# Designing a minibinder against the sheet of CyaY

CyaY is the bacterial relative of frataxin, a protein involved in iron-sulfur cluster assembly. The version targeted here came from an unclassified member of the Burkholderiales. The site lay across several of its β-strands, together with nearby loops and a small helical patch.

Target sequence: MSETQFLHRVEETLVRIEAALDEAGVDADCSRSGHVLTIELENGAQIVVNAQAPTRQIWVASRSSGAMHFDADADRWIDRRSGAELFESLSRVVTALRGAETHLLG

Starting minibinder, 71 residues: DPVLERIDRLAREAAEGGSPARLFAYLSEEVYRAAQRLRRPISFVREYGDYYFEITARPGDPPEMVYERRR

Backbone model:
Amino acid sequence: MSETQFLHRVEETLVRIEAALDEAGVDADCSRSGHVLTIELENGAQIVVNAQAPTRQIWVASRSSGAMHFDADADRWIDRRSGAELFESLSRVVTALRGAETHLLG
Amino acid sequence: DPVLERIDRLAREAAEGGSPARLFAYLSEEVYRAAQRLRRPISFVREYGDYYFEITARPGDPPEMVYERRR
């Protein structure tokens, strides 16, 4: 995958994450700067989702240790370590940070 | 440590007027690149304003990362 193809796909994915949060009724304040998306939950907890072109990955970080790294796999993003898909992983992180079950659909 | 001093300098230069998340993403890439180039683990733990950044990279691996807004 070229860098241009990677970044275009990342852009689509970040847009989809924002839409998924809205559709799930999550009260979040999202902001974008380049290929970095910040999700601020109502309780002030934050999740950073960013594109890393050198690795062709999406990196996700929050206050929990054990950041997540996702590789493109067909129409999805997969964490090689866990086998988890990006939206499944974001659902778990958002659920844990909010204390309320959250299902983000990719 | 000259590597950490370089990364600190980059952080200070990039911090003016920018978002903490953008700075974090930038520093994550820089720590990753440093670990690969020098072929040794690099750990960068700092506070910038109300934010705590922890970035640890080993050669061949993407970094472990913590990003937290504190009060």
């Amino acid at each position: 995958m070229s860098e241009t193809q990677f970044l275009h796909r990342v852009e689509e994915t970040l847009v989809r994450i924002e839409a998924a949060l809205d559709e799930a009724g999550v009260d979040a304040d999202c902001s974008r700067s380049g290929h970095v998306l910040t999700i601020e939950l109502e309780n002030g907890a934050q999740i950073v989702v960013n594109a890393q072109a050198p690795t062709r990955q999406i990196w996700v970080a929050s206050r929990s240790s054990g950041a997540m790294h996702f590789d493109a796999d067909a129409d999805r993003w997969i964490d090689r370590r866990s086998g988890a898909e990006l939206f499944e992983s974001l659902s778990r992180v958002v659920t844990a940070l909010r204390g309320a079950e959250t299902h983000l659909l990719g | 440590d000259p590597v950490l001093e370089r990364i600190d300098r980059l952080a200070r230069e990039a911090a003016e007027g920018g978002s903490p998340a953008r700075l974090f993403a930038y520093l994550s890439e820089e720590v990753y690149r440093a670990a690969q180039r020098l072929r040794r683990p690099i750990s960068f733990v700092r506070e910038y304003g109300d934010y705590y950044f922890e970035i640890t990279a080993r050669p061949g691996d993407p970094p472990e990362m913590v990003y937290e807004r504190r009060r």

The binder met this surface mainly through helix 2, strand 3 and the loop leading into that strand. The helix reached from the target's S33 across V48 to P54 and T55, while the strand made backbone hydrogen bonds with the target's S62 and R63.

All structures and outcomes described here were predicted by computation, and none was measured. Each trial edited the best design so far, called the parent, and was compared with it. Edits always refer to binder residues.

## Strand 3 and helix 2

Trial 1, S19A/Y67Q, was predicted to bind far worse. In the parent, loop residue S19 only grazed the target's S33. Y67, on strand 3, rested against the target's Q46 and V48, hydrogen-bonded to Q46, and paired its backbone with S62 and R63. The variant could not be placed reliably on the target, so its new contacts were unknown. Losing the broad aromatic ring seemed the likelier cause, though the two edits were not separated.

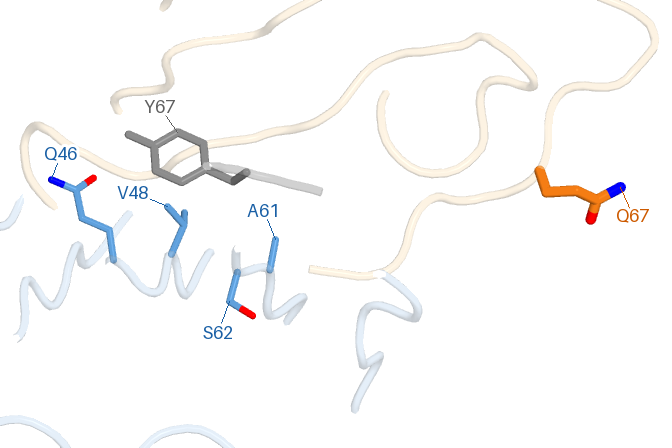
Y67Q overlaid on the parent's pose near target Q46, V48, A61 and S62, with the old side chain gray, the new one orange and target residues blue. These views use one predicted model apiece and draw its polar contacts as dashes; some don't hold up in repeat predictions, and the text doesn't count them.

Trial 2 combined R22M/E64V and was expected to be a much weaker binder. R22 on helix 2 had leaned on the target's S33, while E64 on strand 3 had formed a salt bridge with the target's R81 and a hydrogen bond to the backbone of its A67. No dependable arrangement emerged. Valine's side chain can make neither polar interaction, which may have contributed.

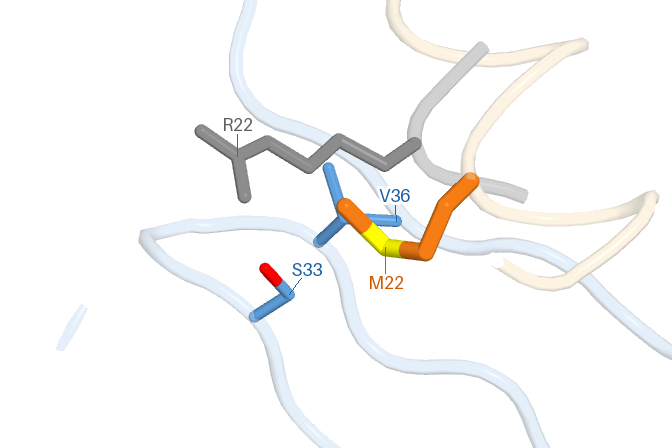
R22M beside the target's S33 and V36.

In trial 3, E68D/R69K was predicted to boost binding. Both edits shortened a strand 3 side chain while preserving its charge. D68 lay against the target's R63, as glutamate had. R69 had formed a salt bridge with the target's E40, whereas K69 merely brushed the target's Q46. These contacts did not explain the gain. The pair was carried forward in the new parent.

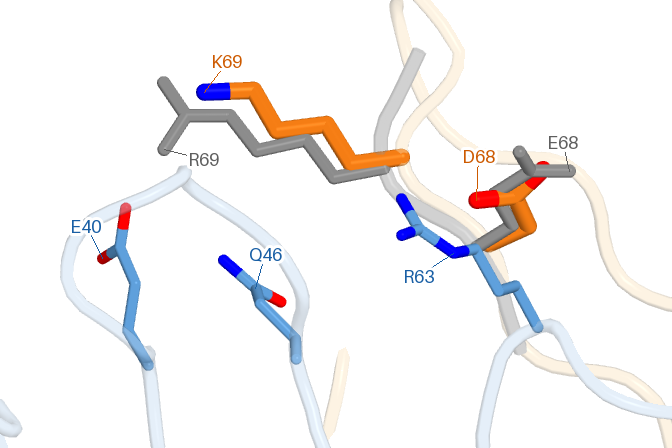
E68D and R69K with the target's E40, Q46 and R63.

Trial 4, Y32F/V66N, was predicted to diminish binding sharply. The binder's Y32 had sat against the target's T55 and W59, and its V66 against the target's R63 and S65. The edits removed a hydroxyl from the helix and made a nonpolar strand position polar, leaving the binding mode uncertain. Asparagine also favors strands less than valine does, but either change could have been responsible.

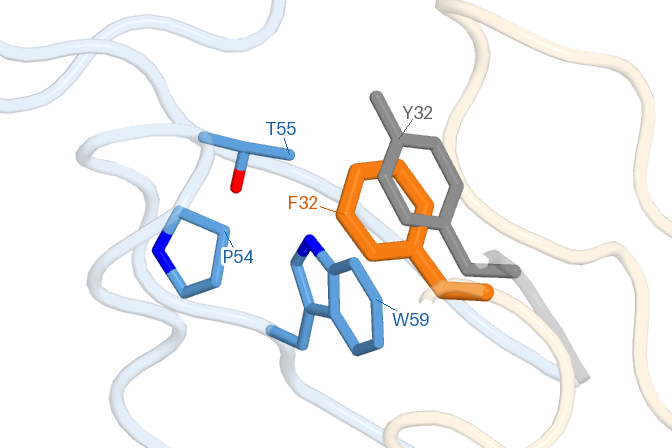
Y32F near the target's P54, T55 and W59.

With R33M/D68N, trial 5 was predicted to bind much worse. R33 on helix 2 had made only glancing contact with the target's P54, and D68 on strand 3 had touched the target's R63. The variant had no trustworthy placement. An acid beside that arginine may have offered an attraction that neutral asparagine could not, although the helix lost a charge at the same time.

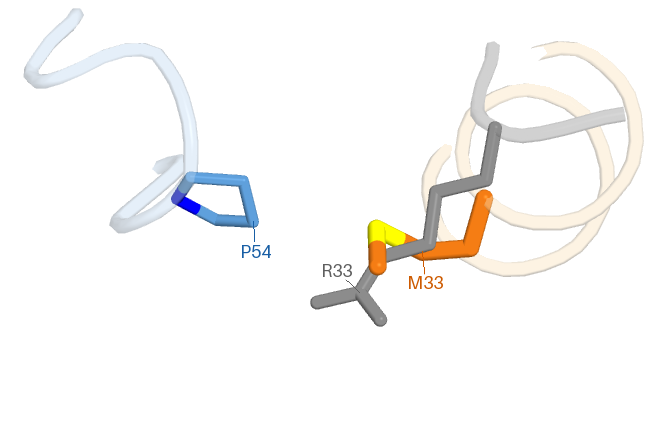
R33M next to the target's P54.

## Around the target's W59

Trial 6 made the single edit P62L and was expected to be a stronger binder. In the loop before strand 3, proline had contacted the target's W59 and H69. Leucine kept the H69 contact and reached the target's Q57 in place of W59. Its longer, more flexible side chain may have fitted this patch better, or removing proline may have relaxed the loop. L62 joined D68 and K69 in the parent.

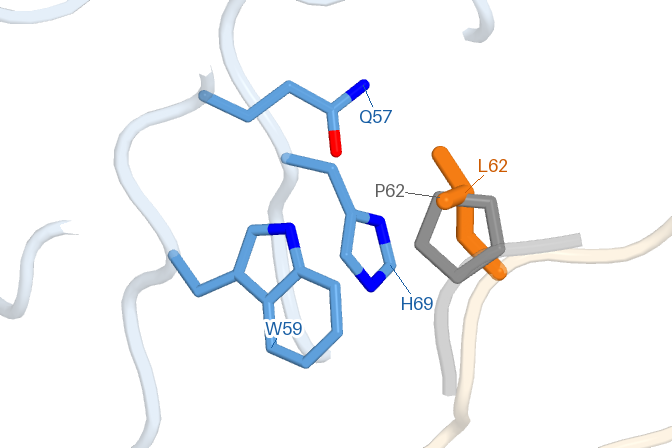
P62L among the target's Q57, W59 and H69.

Trial 7, F24L/L62F, was predicted to diminish binding greatly. F24 on helix 2 had covered the target's A61, and the binder's L62 had nestled against the target's Q57 and H69. The modelled complex was too uncertain to read. Leucine may have covered the small alanine less well than a flat ring did, or phenylalanine may have been too bulky in the loop.

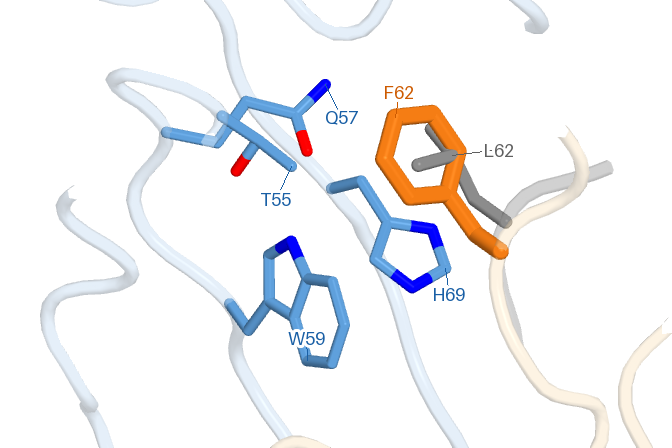
L62F with the target's T55, Q57, W59 and H69.

In trial 8, Y32E alone was predicted to bind far worse. The tyrosine had extended from helix 2 onto the target's T55 and W59, and with glutamate the binder found no convincing position. A threonine methyl group and a tryptophan ring are natural partners for an aromatic side chain. Glutamate probably offered too little nonpolar surface and brought a charge that is costly to shield from water.

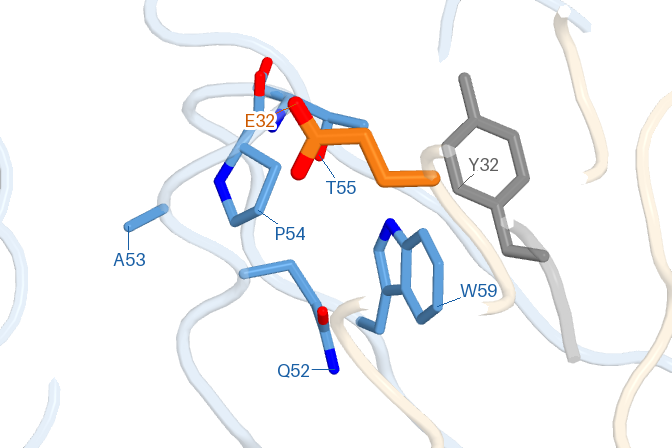
Y32E superimposed on the parent's pose, with target Q52, A53, P54, T55 and W59.

## From the target's R63 loop across to V48

Trial 9, E29K/V66Q, was expected to be a far weaker binder. E29 on helix 2 had rested on the target's P54, and V66 on strand 3 had met the target's R63 and S65. No reliable new contacts could be assigned. As in trial 4, a polar amide replaced the valine, hinting that a compact nonpolar residue suited this spot, but the charge reversal on the helix was an equally possible cause.

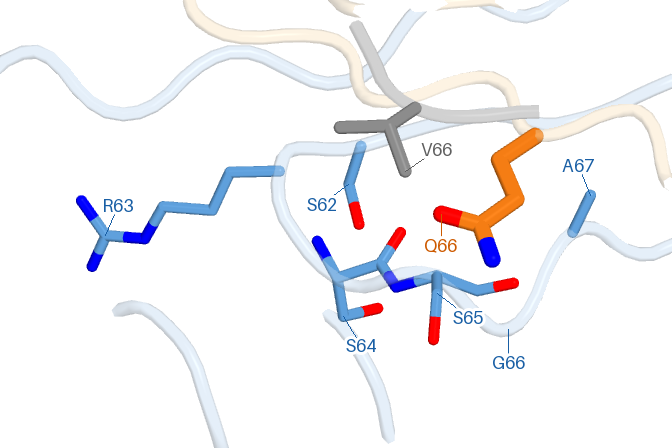
V66Q laid over the parent's pose, alongside target residues S62 through A67.

Trial 10 introduced Y67Q/K69W and was predicted to bind much worse. The binder's Y67 had been lying across the target's Q46 and V48. In this parent's model, K69 also contacted the target's Q46 and formed a salt bridge with its E40. The edits thus removed both a ring and a paired charge from strand 3, and the variant's position was unresolved. Y67Q again came with a second edit, so its own share remained unclear.

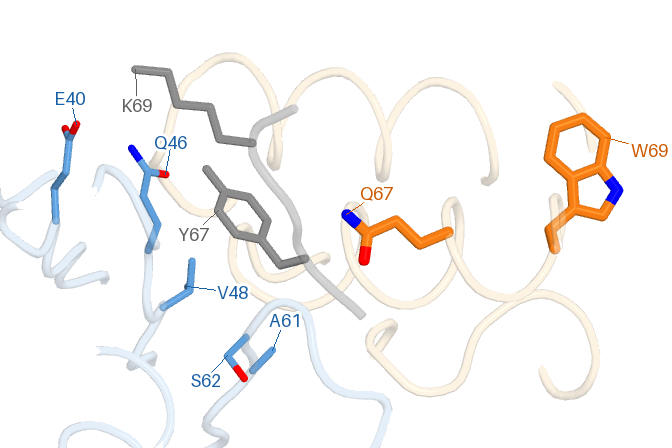
Y67Q and K69W on the parent's pose, near target E40, Q46, V48, A61 and S62.

In trial 11, S19N/A21M was predicted to diminish binding severely. The binder's S19 had only skimmed the target's S33, while A21 on helix 2 had set its methyl group against the target's V48. The prediction gave no settled complex. If the helix lay close to the sheet there, a long methionine could have pushed them apart, though the loop edit might also have mattered.

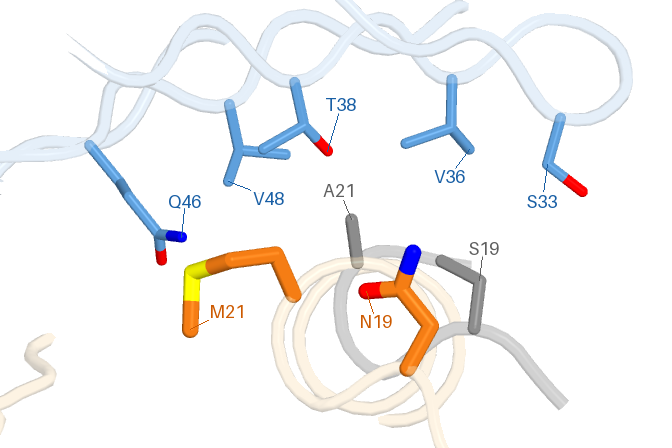
A21M and S19N with the target's S33, V36, T38, Q46 and V48.

Trial 12, A21V by itself, was predicted to bind far worse. Alanine's contact with the target's V48 gave way to a model with no credible docking. Valine is also nonpolar, but it adds two methyl groups close to the backbone and is less at home in a helix. The simplest inference was that this position had very little spare room.

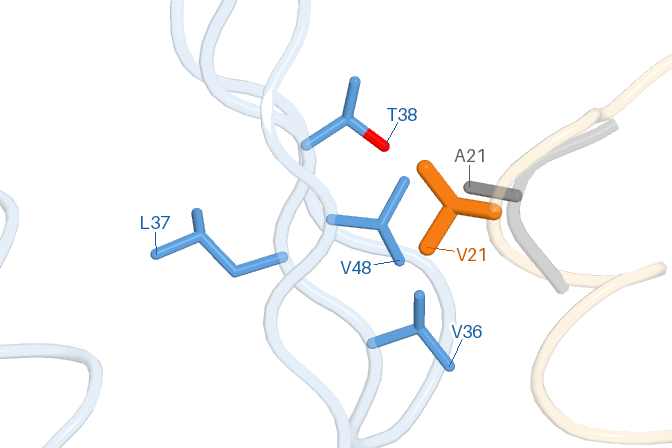
A21V overlaid on the parent's pose, facing target V36, L37, T38 and V48.

## The target's S33 and the start of strand 3

Trial 13 paired R22Q/E64K and was expected to be a much weaker binder. The parent's R22 had touched the target's S33, and its E64 had formed a salt bridge with the target's R81. The variant could not be positioned with any certainty. Lysine would have put a positive charge near that arginine. Together with trial 2, this suggested a role for the acid, but both trials also removed the binder's R22.

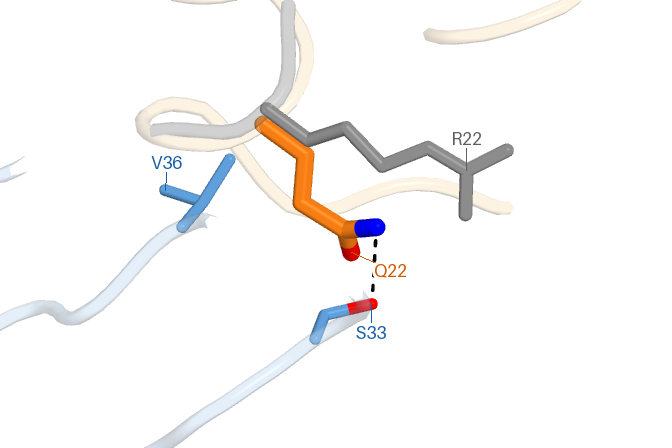
R22Q beside the target's S33 and V36.

Trial 14, A25L/M65F, was predicted to diminish binding steeply. A25 on helix 2 had sat against the target's N50, close enough for a backbone hydrogen bond to its Q52. M65 on strand 3 had lain against the target's W59 and A67. Both replacements added bulk, and no well-defined complex resulted. Crowding at either position was a plausible reason.

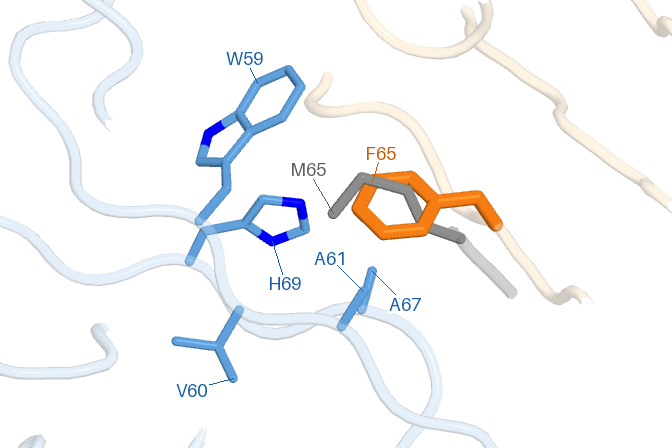
M65F among the target's W59, V60, A61, A67 and H69.

In trial 15, S19D/Y51H was predicted to bind better. The binder's S19, in a loop, and Y51, on strand 2, had scarcely reached the target's S33 and Q46, respectively. Now D19 hydrogen-bonded to S33 and H51 to Q46. A carboxylate readily accepts a bond from serine, and histidine can pair with a glutamine amide. Meanwhile, the binder's R22 lost its packing against S33, and its Y67 lost the hydrogen bond to Q46. One or both new bonds may have outweighed those losses, and both edits passed into the parent.

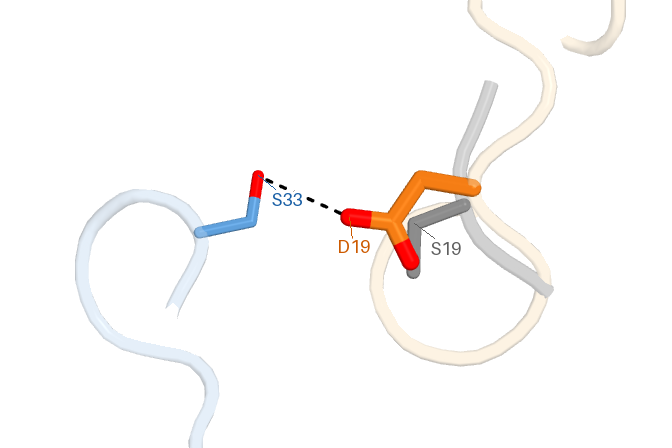
S19D next to the target's S33.

## The patch around the target's Q46 and V48

Trial 16, D19K/A21L, was expected to be a far weaker binder. It removed the binder's aspartate that had bonded to the target's S33 and enlarged the alanine facing the target's V48. Where the variant would sit was unclear. Leucine fitted the pattern of methionine and valine at position 21, all possibly too large, although the lost hydrogen bond could have added to the cost.

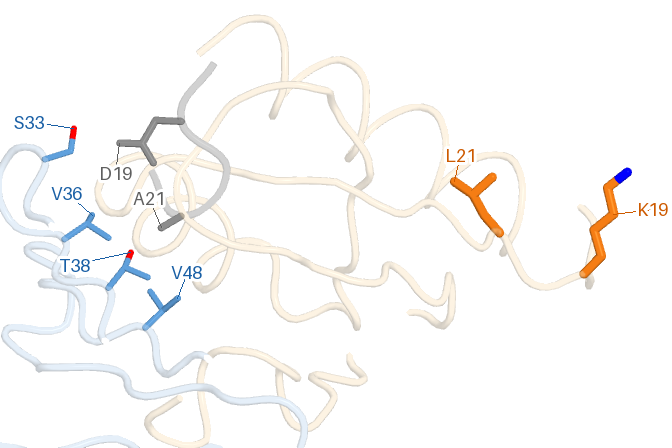
A21L and D19K superimposed on the parent's pose, with target S33, V36, T38 and V48.

With M65V/Y67W, trial 17 was predicted to bind much worse. On strand 3, M65 had reached the target's W59 and A67, while Y67 had covered the target's Q46 and V48. The new model offered no dependable contacts. Valine may have been too short to replace methionine, or tryptophan too wide to fit without disturbing the nearby backbone pairing.

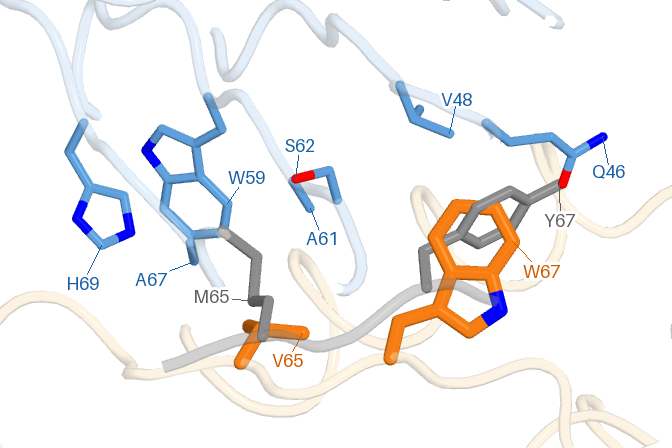
Y67W and M65V with the target's Q46, V48, W59, A61, S62, A67 and H69.

Trial 18, the single edit Y67F, was predicted to diminish binding greatly. Phenylalanine retained the ring that had lain on the target's Q46 and V48, yet the binder no longer had a clear placement. Only a hydroxyl was removed, and the parent's Y67 had already lost its hydrogen bond to Q46, so the contacts did not account for so large an effect.

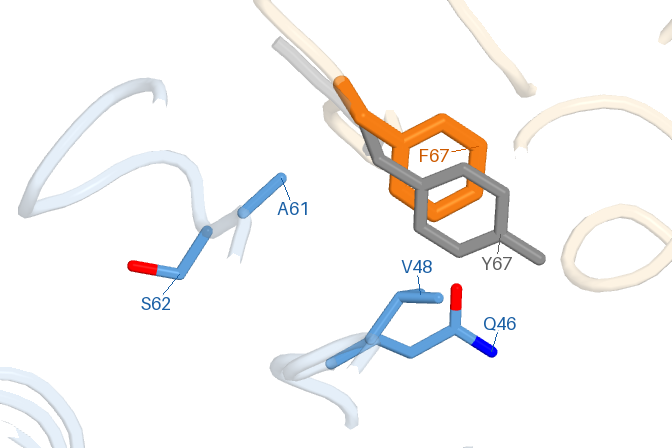
Y67F near the target's Q46, V48, A61 and S62.

## The whole interface

The best design overall came from trial 15. It carried S19D/Y51H/P62L/E68D/R69K, had a confidently modelled interface, and was predicted to bind far better than the starting design.

Final sequence: DPVLERIDRLAREAAEGGDPARLFAYLSEEVYRAAQRLRRPISFVREYGDHYFEITARPGDLPEMVYDKRR

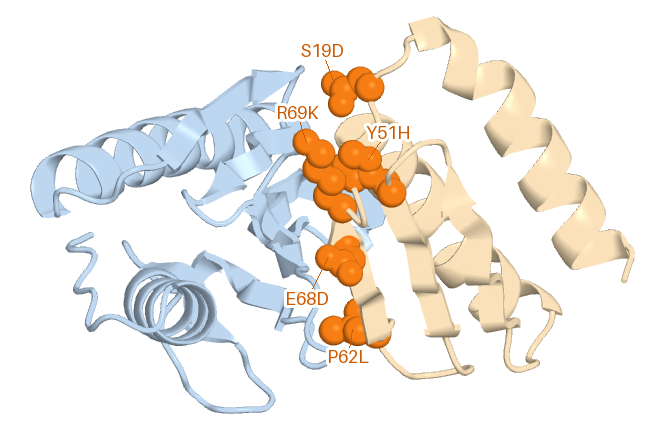
The final complex, with the target pale blue, the binder pale orange and side chains that differ from the start as orange spheres.

The clearest preferences came from single edits. The predictions favored a small alanine at binder position 21 against the target's V48, tyrosine over glutamate at 32 against T55 and W59, and leucine over proline at 62 beside Q57 and H69. At binder position 67, where the backbone paired with the target's S62 and R63, they favored tyrosine even over phenylalanine.

Paired edits gave less certain guidance. The favored binder kept an aromatic F24, a small A25, a flexible M65 and a compact V66 as nonpolar contacts, with E29 resting on the target's P54. Polar partners surrounded them: D19 and R22 for the target's S33, H51 and K69 for its Q46, and the acids E64 and D68 for its R81 and R63, respectively.

The changes to avoid, according to these predictions, were extra bulk where helix 2 met the sheet, replacement of the tyrosines at 32 and 67, and probably loss of the acids facing the target's arginines. The predicted gains came from leaving that core intact and adjusting the residues around it.